# Notebook: nanobody replacements against an LCCL domain-containing protein from Rotaria

## The starting design and how it sits

The target is an LCCL domain-containing protein from Rotaria; the sequence shown may be only one domain of it. The binder is a nanobody, a single antibody domain that reaches its target mainly through three loops, CDR1, CDR2 and CDR3. Nothing here is measured: the structures are predicted, and the binding outcomes are judged from interface scores computed on them.

Target sequence: MIKYSFLATTSAVAAPSNMVGYRGNIGQSYIFLVTGSVSGAIWGTNIYTDDSNLGAAAVHAGVIQNNQAGLITVTMLAAQSSYTSTTRYGITSFSYGFWWGSYSITSATG

Starting binder sequence: QVQLVESGGGLVQAGGSLRLSCAASGSISSFLNTGWYRQAPGKQRELVAVINNGGDTYYADSVEGRSTISSDNAKNTVYLQLSSLKPEDTAVYYCNADRNDPGDPSRRVAYWGQGTQVTVSS

Numbering runs sequentially along each chain as shown, so it will not match the usual antibody schemes.

The modelled site on the target is made of loops and is strikingly aromatic: Trp43, Phe94, Tyr96, Phe98, Trp99 and Trp100 all belong to it, with Asp51 supplying a negative charge. In the starting design, the binder's CDR1 places Leu32 against the target's Trp99 and Asn33 against Trp100, where Asn33 also hydrogen-bonds. From CDR2, Val50, Asn52, Asp56 and Tyr58 gather around Trp100, with Val50 and Tyr58 also reaching Phe98. Two framework residues join in: Leu47 rests on Phe98, and the Tyr37 side chain hydrogen-bonds to that residue's backbone. In CDR3, Asp98 hydrogen-bonds to Tyr96, while Arg108 lies among Trp43, Tyr96 and Trp99 and forms a salt bridge with Asp51.

Each candidate below is compared with the parent, meaning the best design so far.

## Thr34→Val / Asn100→Asp / Val109→Ile

The first candidate changes one CDR1 residue and two in CDR3. In the parent, none of the three has a steady contact with the target.

The candidate ranks level with the parent, which stays in place. Val34, Asp100 and Ile109 also find no steady partner on the target. Replacements that leave the contacts alone would be expected to matter little, though a grouped test cannot show what each does alone.

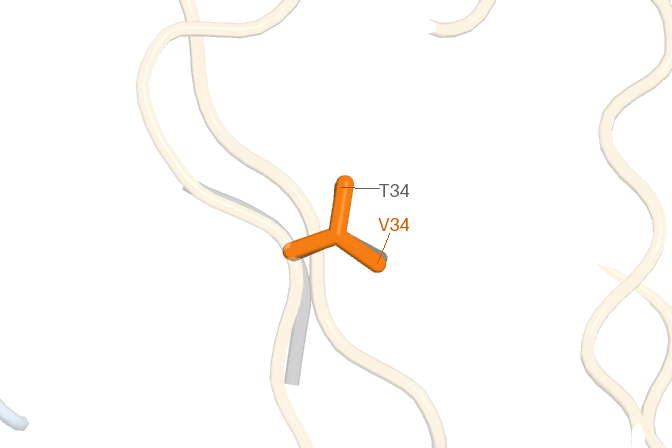
Close-up of Thr34→Val, with the old side chain gray and the new one orange; target residues would be blue, but none is close enough to be drawn. Only one of the repeated predictions is pictured each time, with dashes for its possible hydrogen bonds; the text follows the consensus of the predictions, so the two can differ.

## Asn52→Ser / Tyr58→Leu / Arg108→Asn

This candidate alters two CDR2 residues and one in CDR3. Asn52 lies against the target's Trp100, Tyr58 covers Phe98 and Trp100, and Arg108 holds its aromatic surroundings and the salt bridge with Asp51.

It ranks worse, and the parent stays. The prediction does not settle on a reliable placement for the new side chains, so there are no new contacts to read. One likely factor is that Asn108 is uncharged and cannot replace the salt bridge, but the three replacements came together and the blame cannot be divided.

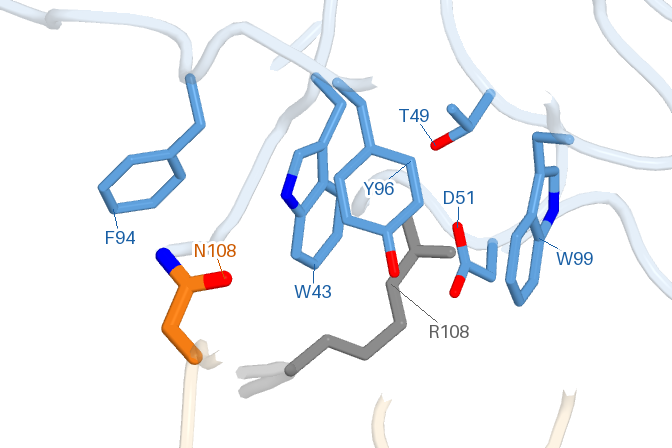
Close-up of Arg108→Asn, with the variant laid onto the earlier design's pose, near the target's Trp43, Thr49, Asp51, Phe94, Tyr96 and Trp99.

## Arg108→Tyr

Here Arg108 is replaced alone. It sits in CDR3 among the target's Trp43, Tyr96 and Trp99, paired with Asp51, and the newcomer is aromatic, like much of the site.

The result ranks worse than the parent, which is kept. Tyr108 has no dependable modelled position. Tyrosine could in principle suit aromatic neighbors, but it carries no positive charge to offer Asp51, and that is the probable cost.

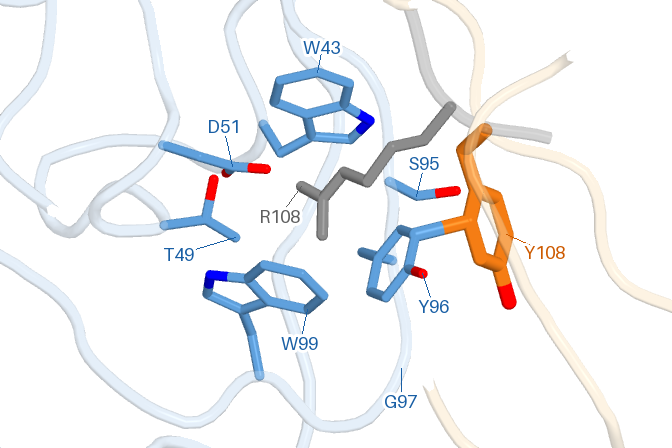
Close-up of Arg108→Tyr near the target's Trp43, Thr49, Asp51, Ser95, Tyr96, Gly97 and Trp99.

## Arg107→Pro

Arg107 is the neighboring CDR3 residue. In the parent it only grazes the target's Phe94, and the replacement swaps a long, charged side chain for a compact, nonpolar one.

This candidate ranks better and becomes the new parent. Pro107 now rests against the target's Ala41 and Trp43, and the binder's unchanged Ser106 gains contact with Phe94. A nonpolar side chain probably suits this greasy patch better than a charged one with no partner there.

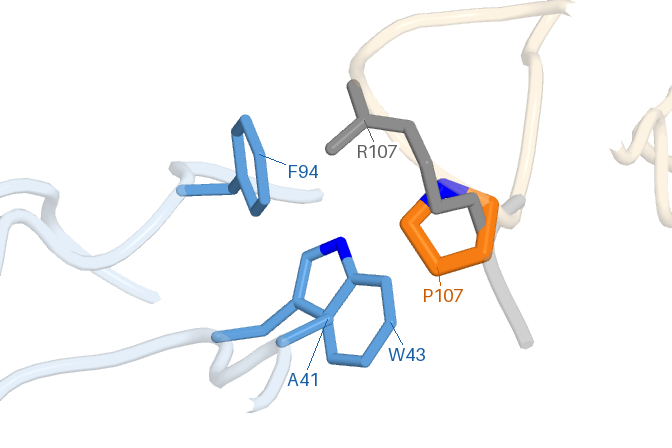
Close-up of Arg107→Pro near the target's Ala41, Trp43 and Phe94.

## Arg108→Lys

Position 108 is now tried with lysine in the Pro107 background. Arg108 still touches the target's Trp43, Tyr96 and Trp99 and keeps its salt bridge with Asp51.

The two designs rank about the same, so the parent remains. Lys108 makes the same contacts, adds packing against Asp51 and preserves the salt bridge. Both side chains are long and positively charged, which likely explains why they are interchangeable here.

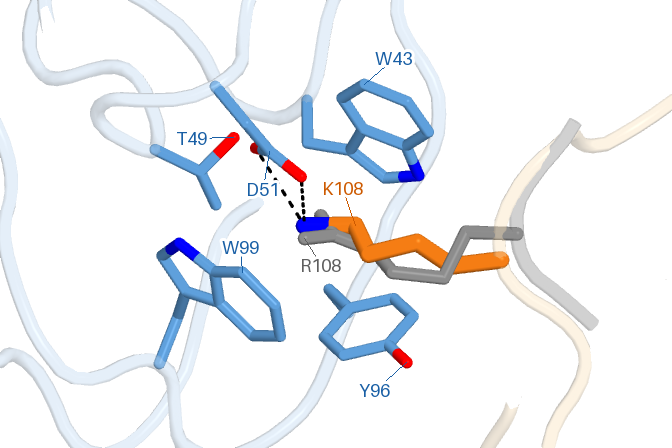
Close-up of Arg108→Lys near the target's Trp43, Thr49, Asp51, Tyr96 and Trp99.

## Ser106→Ala

Ser106, in CDR3, touches the target's Phe94 in the current parent. Alanine is similar in size but lacks the hydroxyl group.

No real difference in rank appears, and the parent stays. Ala106 keeps the contact with Phe94. The hydroxyl seems to contribute little, in line with its having no hydrogen bond to the target in the model.

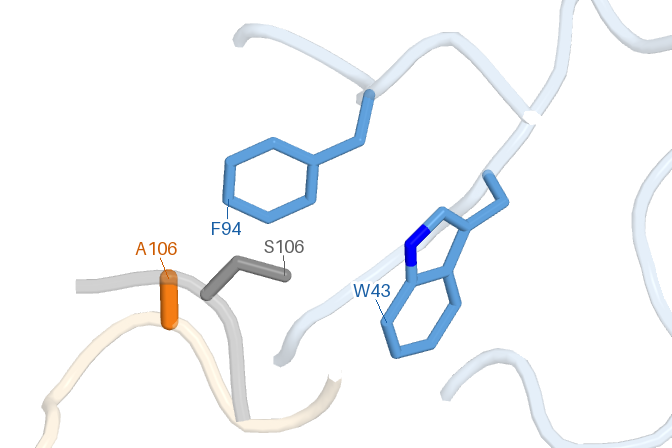
Close-up of Ser106→Ala near the target's Trp43 and Phe94.

## Ile51→Val

Ile51 belongs to CDR2 and has only a marginal contact with the target's Trp100. Valine is slightly smaller and equally nonpolar.

The candidate matches the parent in rank and is not carried forward. Val51 has the same marginal contact with Trp100, so a small trim at the edge of the interface appears to be tolerated.

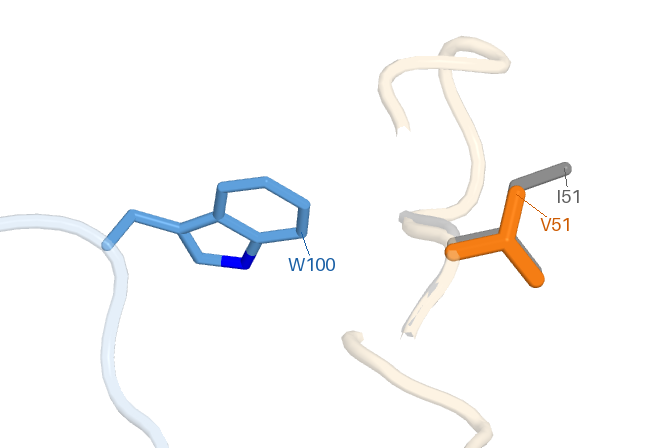
Close-up of Ile51→Val near the target's Trp100.

## Arg108→Phe

Position 108 now receives phenylalanine, aromatic and without any polar group. The parent's Arg108 contacts the target's Trp43, Tyr96 and Trp99 and pairs with Asp51.

The candidate ranks far worse, leaving the parent unchanged. Phe108 is given no trustworthy placement. As with tyrosine, aromatic character does not make up for the missing positive charge, presumably because Asp51 is left without its partner.

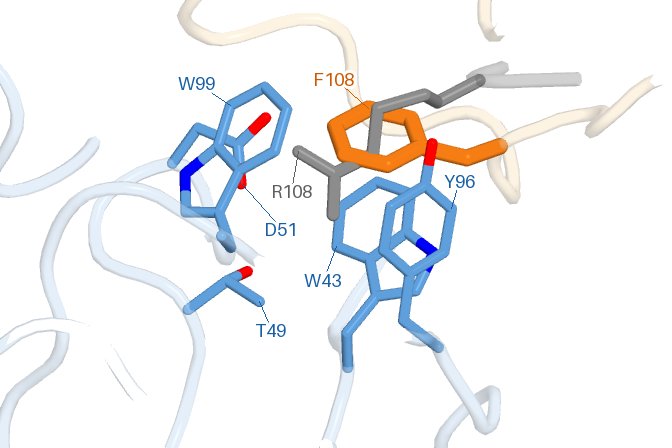
Close-up of Arg108→Phe, with the variant laid onto the earlier design's pose, near the target's Trp43, Thr49, Asp51, Tyr96 and Trp99.

## Asn52→Ser / Asn100→Tyr / Arg108→Lys

Three replacements arrive together. Asn52 touches the target's Trp100 from CDR2, Asn100 in CDR3 has no steady contact, and Arg108 has its familiar packing and salt bridge.

This one ranks better and becomes the parent. Ser52 still touches Trp100, Lys108 holds the salt bridge with Asp51, and Tyr100 brings a new hydrogen bond and packing, both to Asp51. Lys108 alone ranked level earlier, so it does not explain the gain by itself. Tyr100's new contacts make it a plausible contributor, but no test separates it from Ser52.

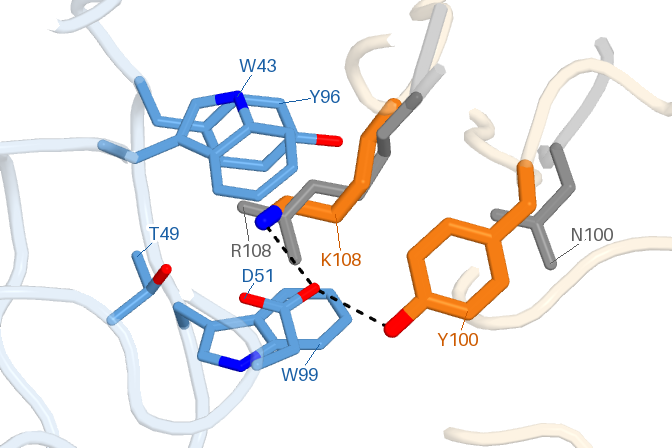
Close-up of Arg108→Lys and Asn100→Tyr near the target's Trp43, Thr49, Asp51, Tyr96 and Trp99.

## Leu32→Gln

Leu32 in CDR1 lies against the target's Trp99. Glutamine is longer and polar.

The rank is essentially unchanged, and the parent stays. Gln32 still packs against Trp99. Elsewhere, Lys108 gains a hydrogen bond to the target's Thr49 while Tyr100 loses its hydrogen bond to Asp51. These shifts may offset one another, though the contacts cannot prove it.

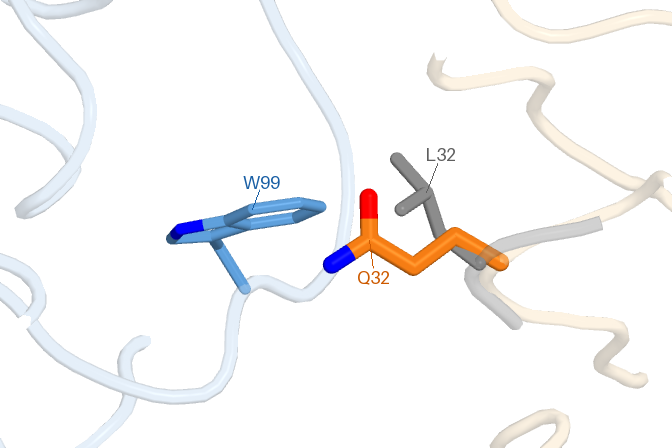
Close-up of Leu32→Gln near the target's Trp99.

## Ser52→Met / Ser106→Leu / Lys108→Gly

This candidate enlarges two serines and strips position 108 of its side chain. Ser52 touches the target's Trp100, Ser106 has a marginal contact with Trp43, and Lys108 packs against Trp43, Asp51, Tyr96 and Trp99 while pairing with Asp51.

It ranks far worse, so the parent holds. None of the three new residues is placed reliably. Glycine removes both bulk and charge at 108, which probably hurts, but the effects of Met52 and Leu106 are mixed in.

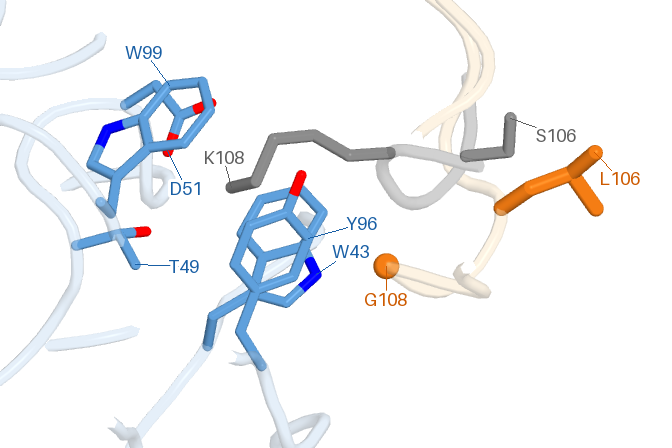
Close-up of Lys108→Gly and Ser106→Leu near the target's Trp43, Thr49, Asp51, Tyr96 and Trp99.

## Asn33→Asp / Asp98→Thr / Tyr100→Gln

One CDR1 and two CDR3 residues change. Asn33 packs against the target's Trp100 and hydrogen-bonds to it, Asp98 does the same with Tyr96, and Tyr100 does so with Asp51.

The candidate ranks far worse, and the parent is retained. Asp33 keeps both of its contacts with Trp100. Thr98 keeps the hydrogen bond to Tyr96 but not the packing, and Gln100 has no steady contact. The losses at 98 and 100 fit the decline, yet the group hides which replacement matters most.

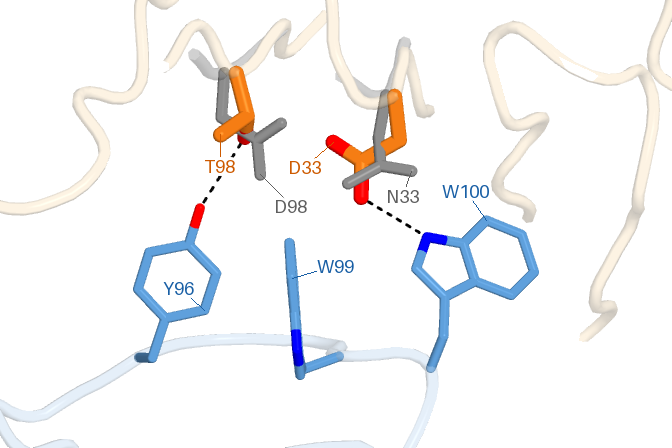
Close-up of Asn33→Asp and Asp98→Thr near the target's Tyr96, Trp99 and Trp100.

## Asp98→Gln / Ser106→Asp / Lys108→Leu

All three replacements fall in CDR3. Asp98 packs and hydrogen-bonds with the target's Tyr96, Ser106 makes a marginal contact with Trp43, and Lys108 forms the salt bridge with Asp51 among the aromatics.

The outcome is far worse in rank, and the parent stays. No new side chain has a dependable position. Leucine cannot pair with Asp51, a likely part of the problem, but the separate shares remain unknown.

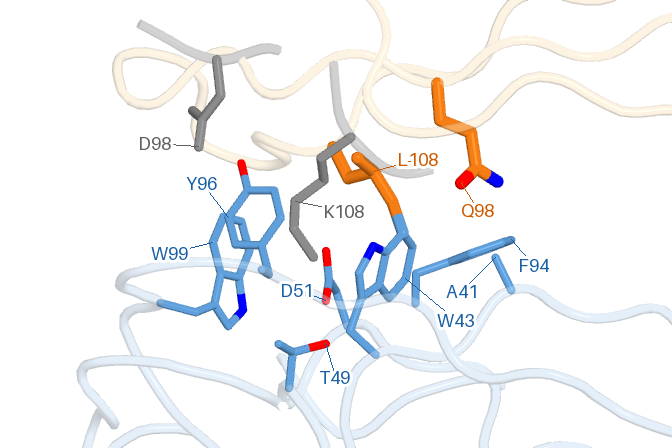
Close-up of Lys108→Leu and Asp98→Gln near the target's Ala41, Trp43, Thr49, Asp51, Phe94, Tyr96 and Trp99.

## Pro107→Leu

Pro107, in CDR3, now rests against the target's Trp43. Leucine is also nonpolar, but larger and more flexible.

The candidate ranks better and takes over as parent. Leu107 packs against the target's Phe94 instead of Trp43, and Lys108 gains a hydrogen bond to Thr49. Leucine's larger nonpolar side chain probably makes good use of the aromatic surface.

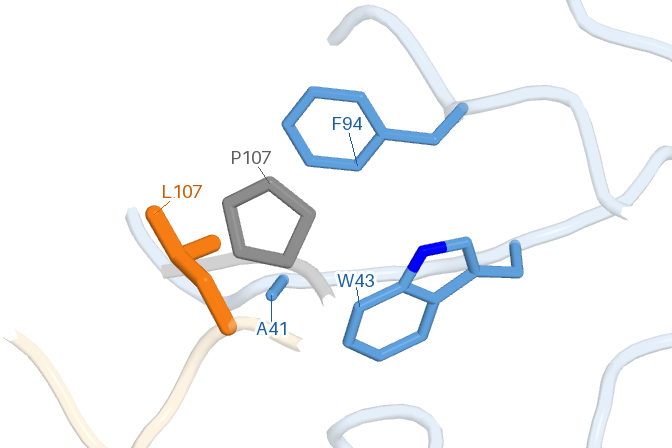
Close-up of Pro107→Leu near the target's Ala41, Trp43 and Phe94.

## Asn33→Phe

Asn33 in CDR1 packs against and hydrogen-bonds to the target's Trp100. Phenylalanine would place a large aromatic ring among tryptophans.

It ranks far worse, and the parent stays. Phe33 touches both Trp99 and Trp100, but its own hydrogen bond is gone, as is the one between Lys108 and Thr49. The ring is probably too bulky for this position, despite its broader contact.

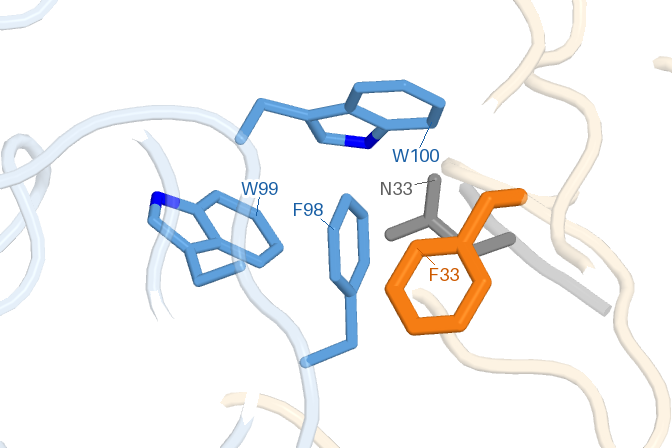
Close-up of Asn33→Phe near the target's Phe98, Trp99 and Trp100.

## Leu32→Pro / Ser106→Arg / Val109→Ile

In the parent, Leu32 packs against the target's Trp99, Ser106 lightly touches Ala41 and Trp43, and Val109 lightly touches Tyr96.

The rank is about level, and the parent is kept. Pro32 loses steady contact, Arg106 remains peripheral with a slight extra touch on Gly40, and Ile109 behaves like valine. The contact lost at 32 has no visible net cost, and the contacts do not say why.

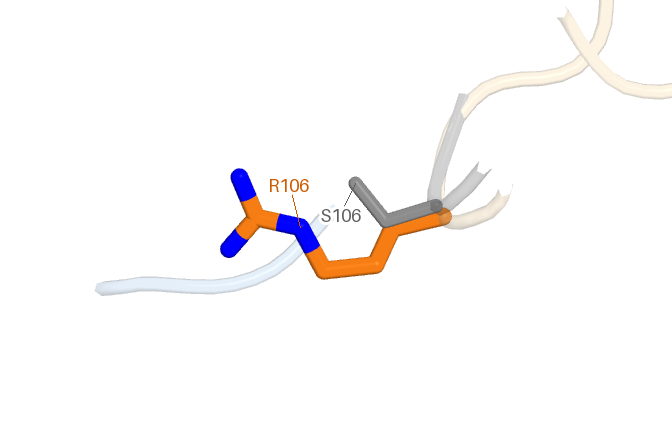
Close-up of Ser106→Arg, with no target residue close enough to be drawn.

## Asn33→Ser

Asn33 is replaced alone, this time by a smaller polar residue. The parent's asparagine packs against the target's Trp100 and hydrogen-bonds to it.

The designs rank about the same, and the parent remains. Ser33 keeps the packing but not the hydrogen bond. That bond therefore seems dispensable, while a small side chain evidently fits.

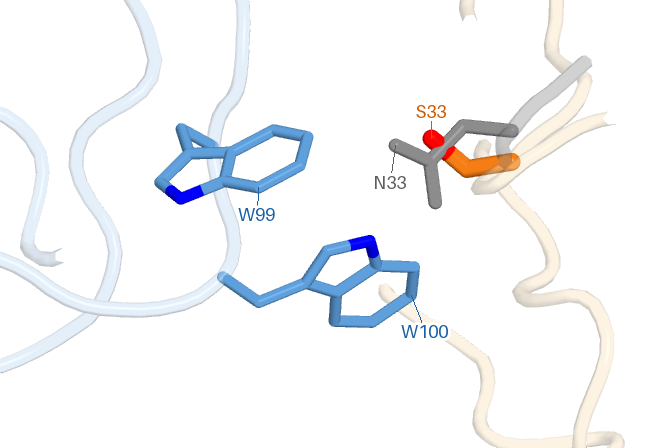
Close-up of Asn33→Ser near the target's Trp99 and Trp100.

## Asn33→Tyr

Tyrosine at 33 combines an aromatic ring with a hydroxyl group. The residue it replaces packs against and hydrogen-bonds to the target's Trp100.

This candidate ranks far worse, so the parent stays. Tyr33 packs against Phe98, Trp99 and Trp100, and its side chain hydrogen-bonds to the backbone of Phe98, but Lys108 loses its hydrogen bond to Thr49. More contact does not mean a better rank here; excess bulk is the likely reason.

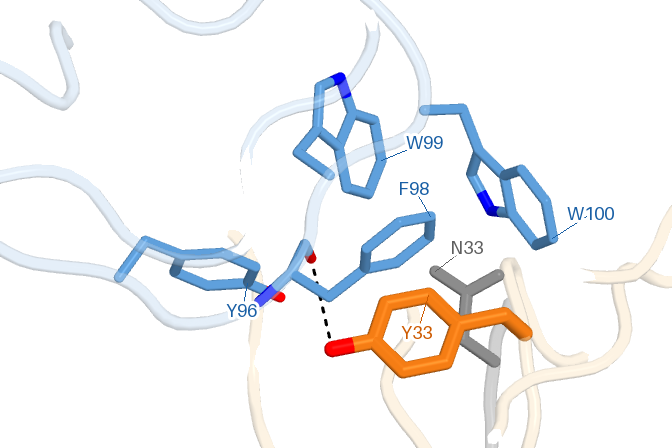
Close-up of Asn33→Tyr near the target's Tyr96, Phe98, Trp99 and Trp100.

## The final design

The overall best is the Pro107→Leu candidate. Relative to the start it carries Asn52→Ser / Asn100→Tyr / Arg107→Leu / Arg108→Lys. It ranks far better than the starting design, although its modelled interface is only moderately confident.

Final binder sequence: QVQLVESGGGLVQAGGSLRLSCAASGSISSFLNTGWYRQAPGKQRELVAVISNGGDTYYADSVEGRSTISSDNAKNTVYLQLSSLKPEDTAVYYCNADRYDPGDPSLKVAYWGQGTQVTVSS

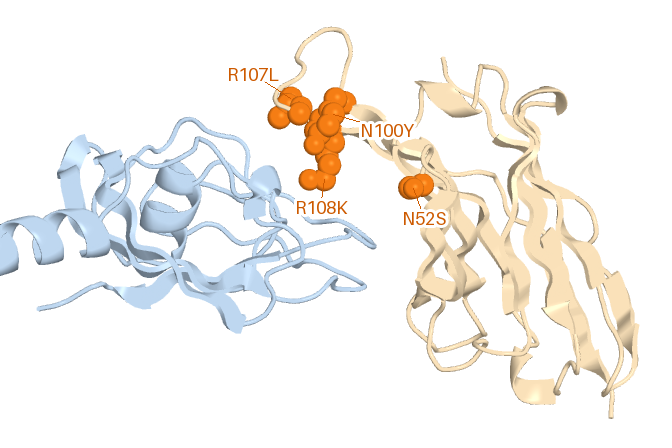
The whole final complex, with the target pale blue, the binder pale orange, and the side chains that differ from the start shown as orange spheres.

## What this target wants from a binder

The predictions favor a long, positively charged side chain at binder position 108, where it can pair with the target's Asp51 among Trp43, Tyr96 and Trp99. Arginine and lysine rank alike; tyrosine and phenylalanine, tested alone, fall behind. Asparagine, glycine and leucine also appear only in losing candidates, though always with other replacements.

At 107, nonpolar side chains are favored beside Trp43 and Phe94: proline improves on arginine, and leucine improves on proline. At 33, small and polar is the safer choice against Trp100. Serine matches asparagine, whereas phenylalanine and tyrosine cost a great deal; aspartate is unresolved because it was tested only in a group.

Tyrosine at 100 is promising for its contact with Asp51, but its benefit is not isolated. Asp98 is worth keeping for its contacts with Tyr96, since both groups that replace it rank far worse, with the same caution about shared blame. Serine at 52 is compatible with the best design, and Tyr58 is best left alone until it is tested singly.

Positions 32, 51 and 106 look more forgiving: glutamine at 32, valine at 51 and alanine at 106 each rank level on their own. That tolerance has limits, because leucine and aspartate at 106 occur in poor groups. Tyr37, Leu47, Val50 and Asp56 contact the target's Phe98 or Trp100 but were never varied, so their importance is only suggested by the model.

The broader lesson is to match each spot rather than fill the site with aromatics: charge for Asp51, nonpolar bulk beside Phe94, and restraint in size near Trp100.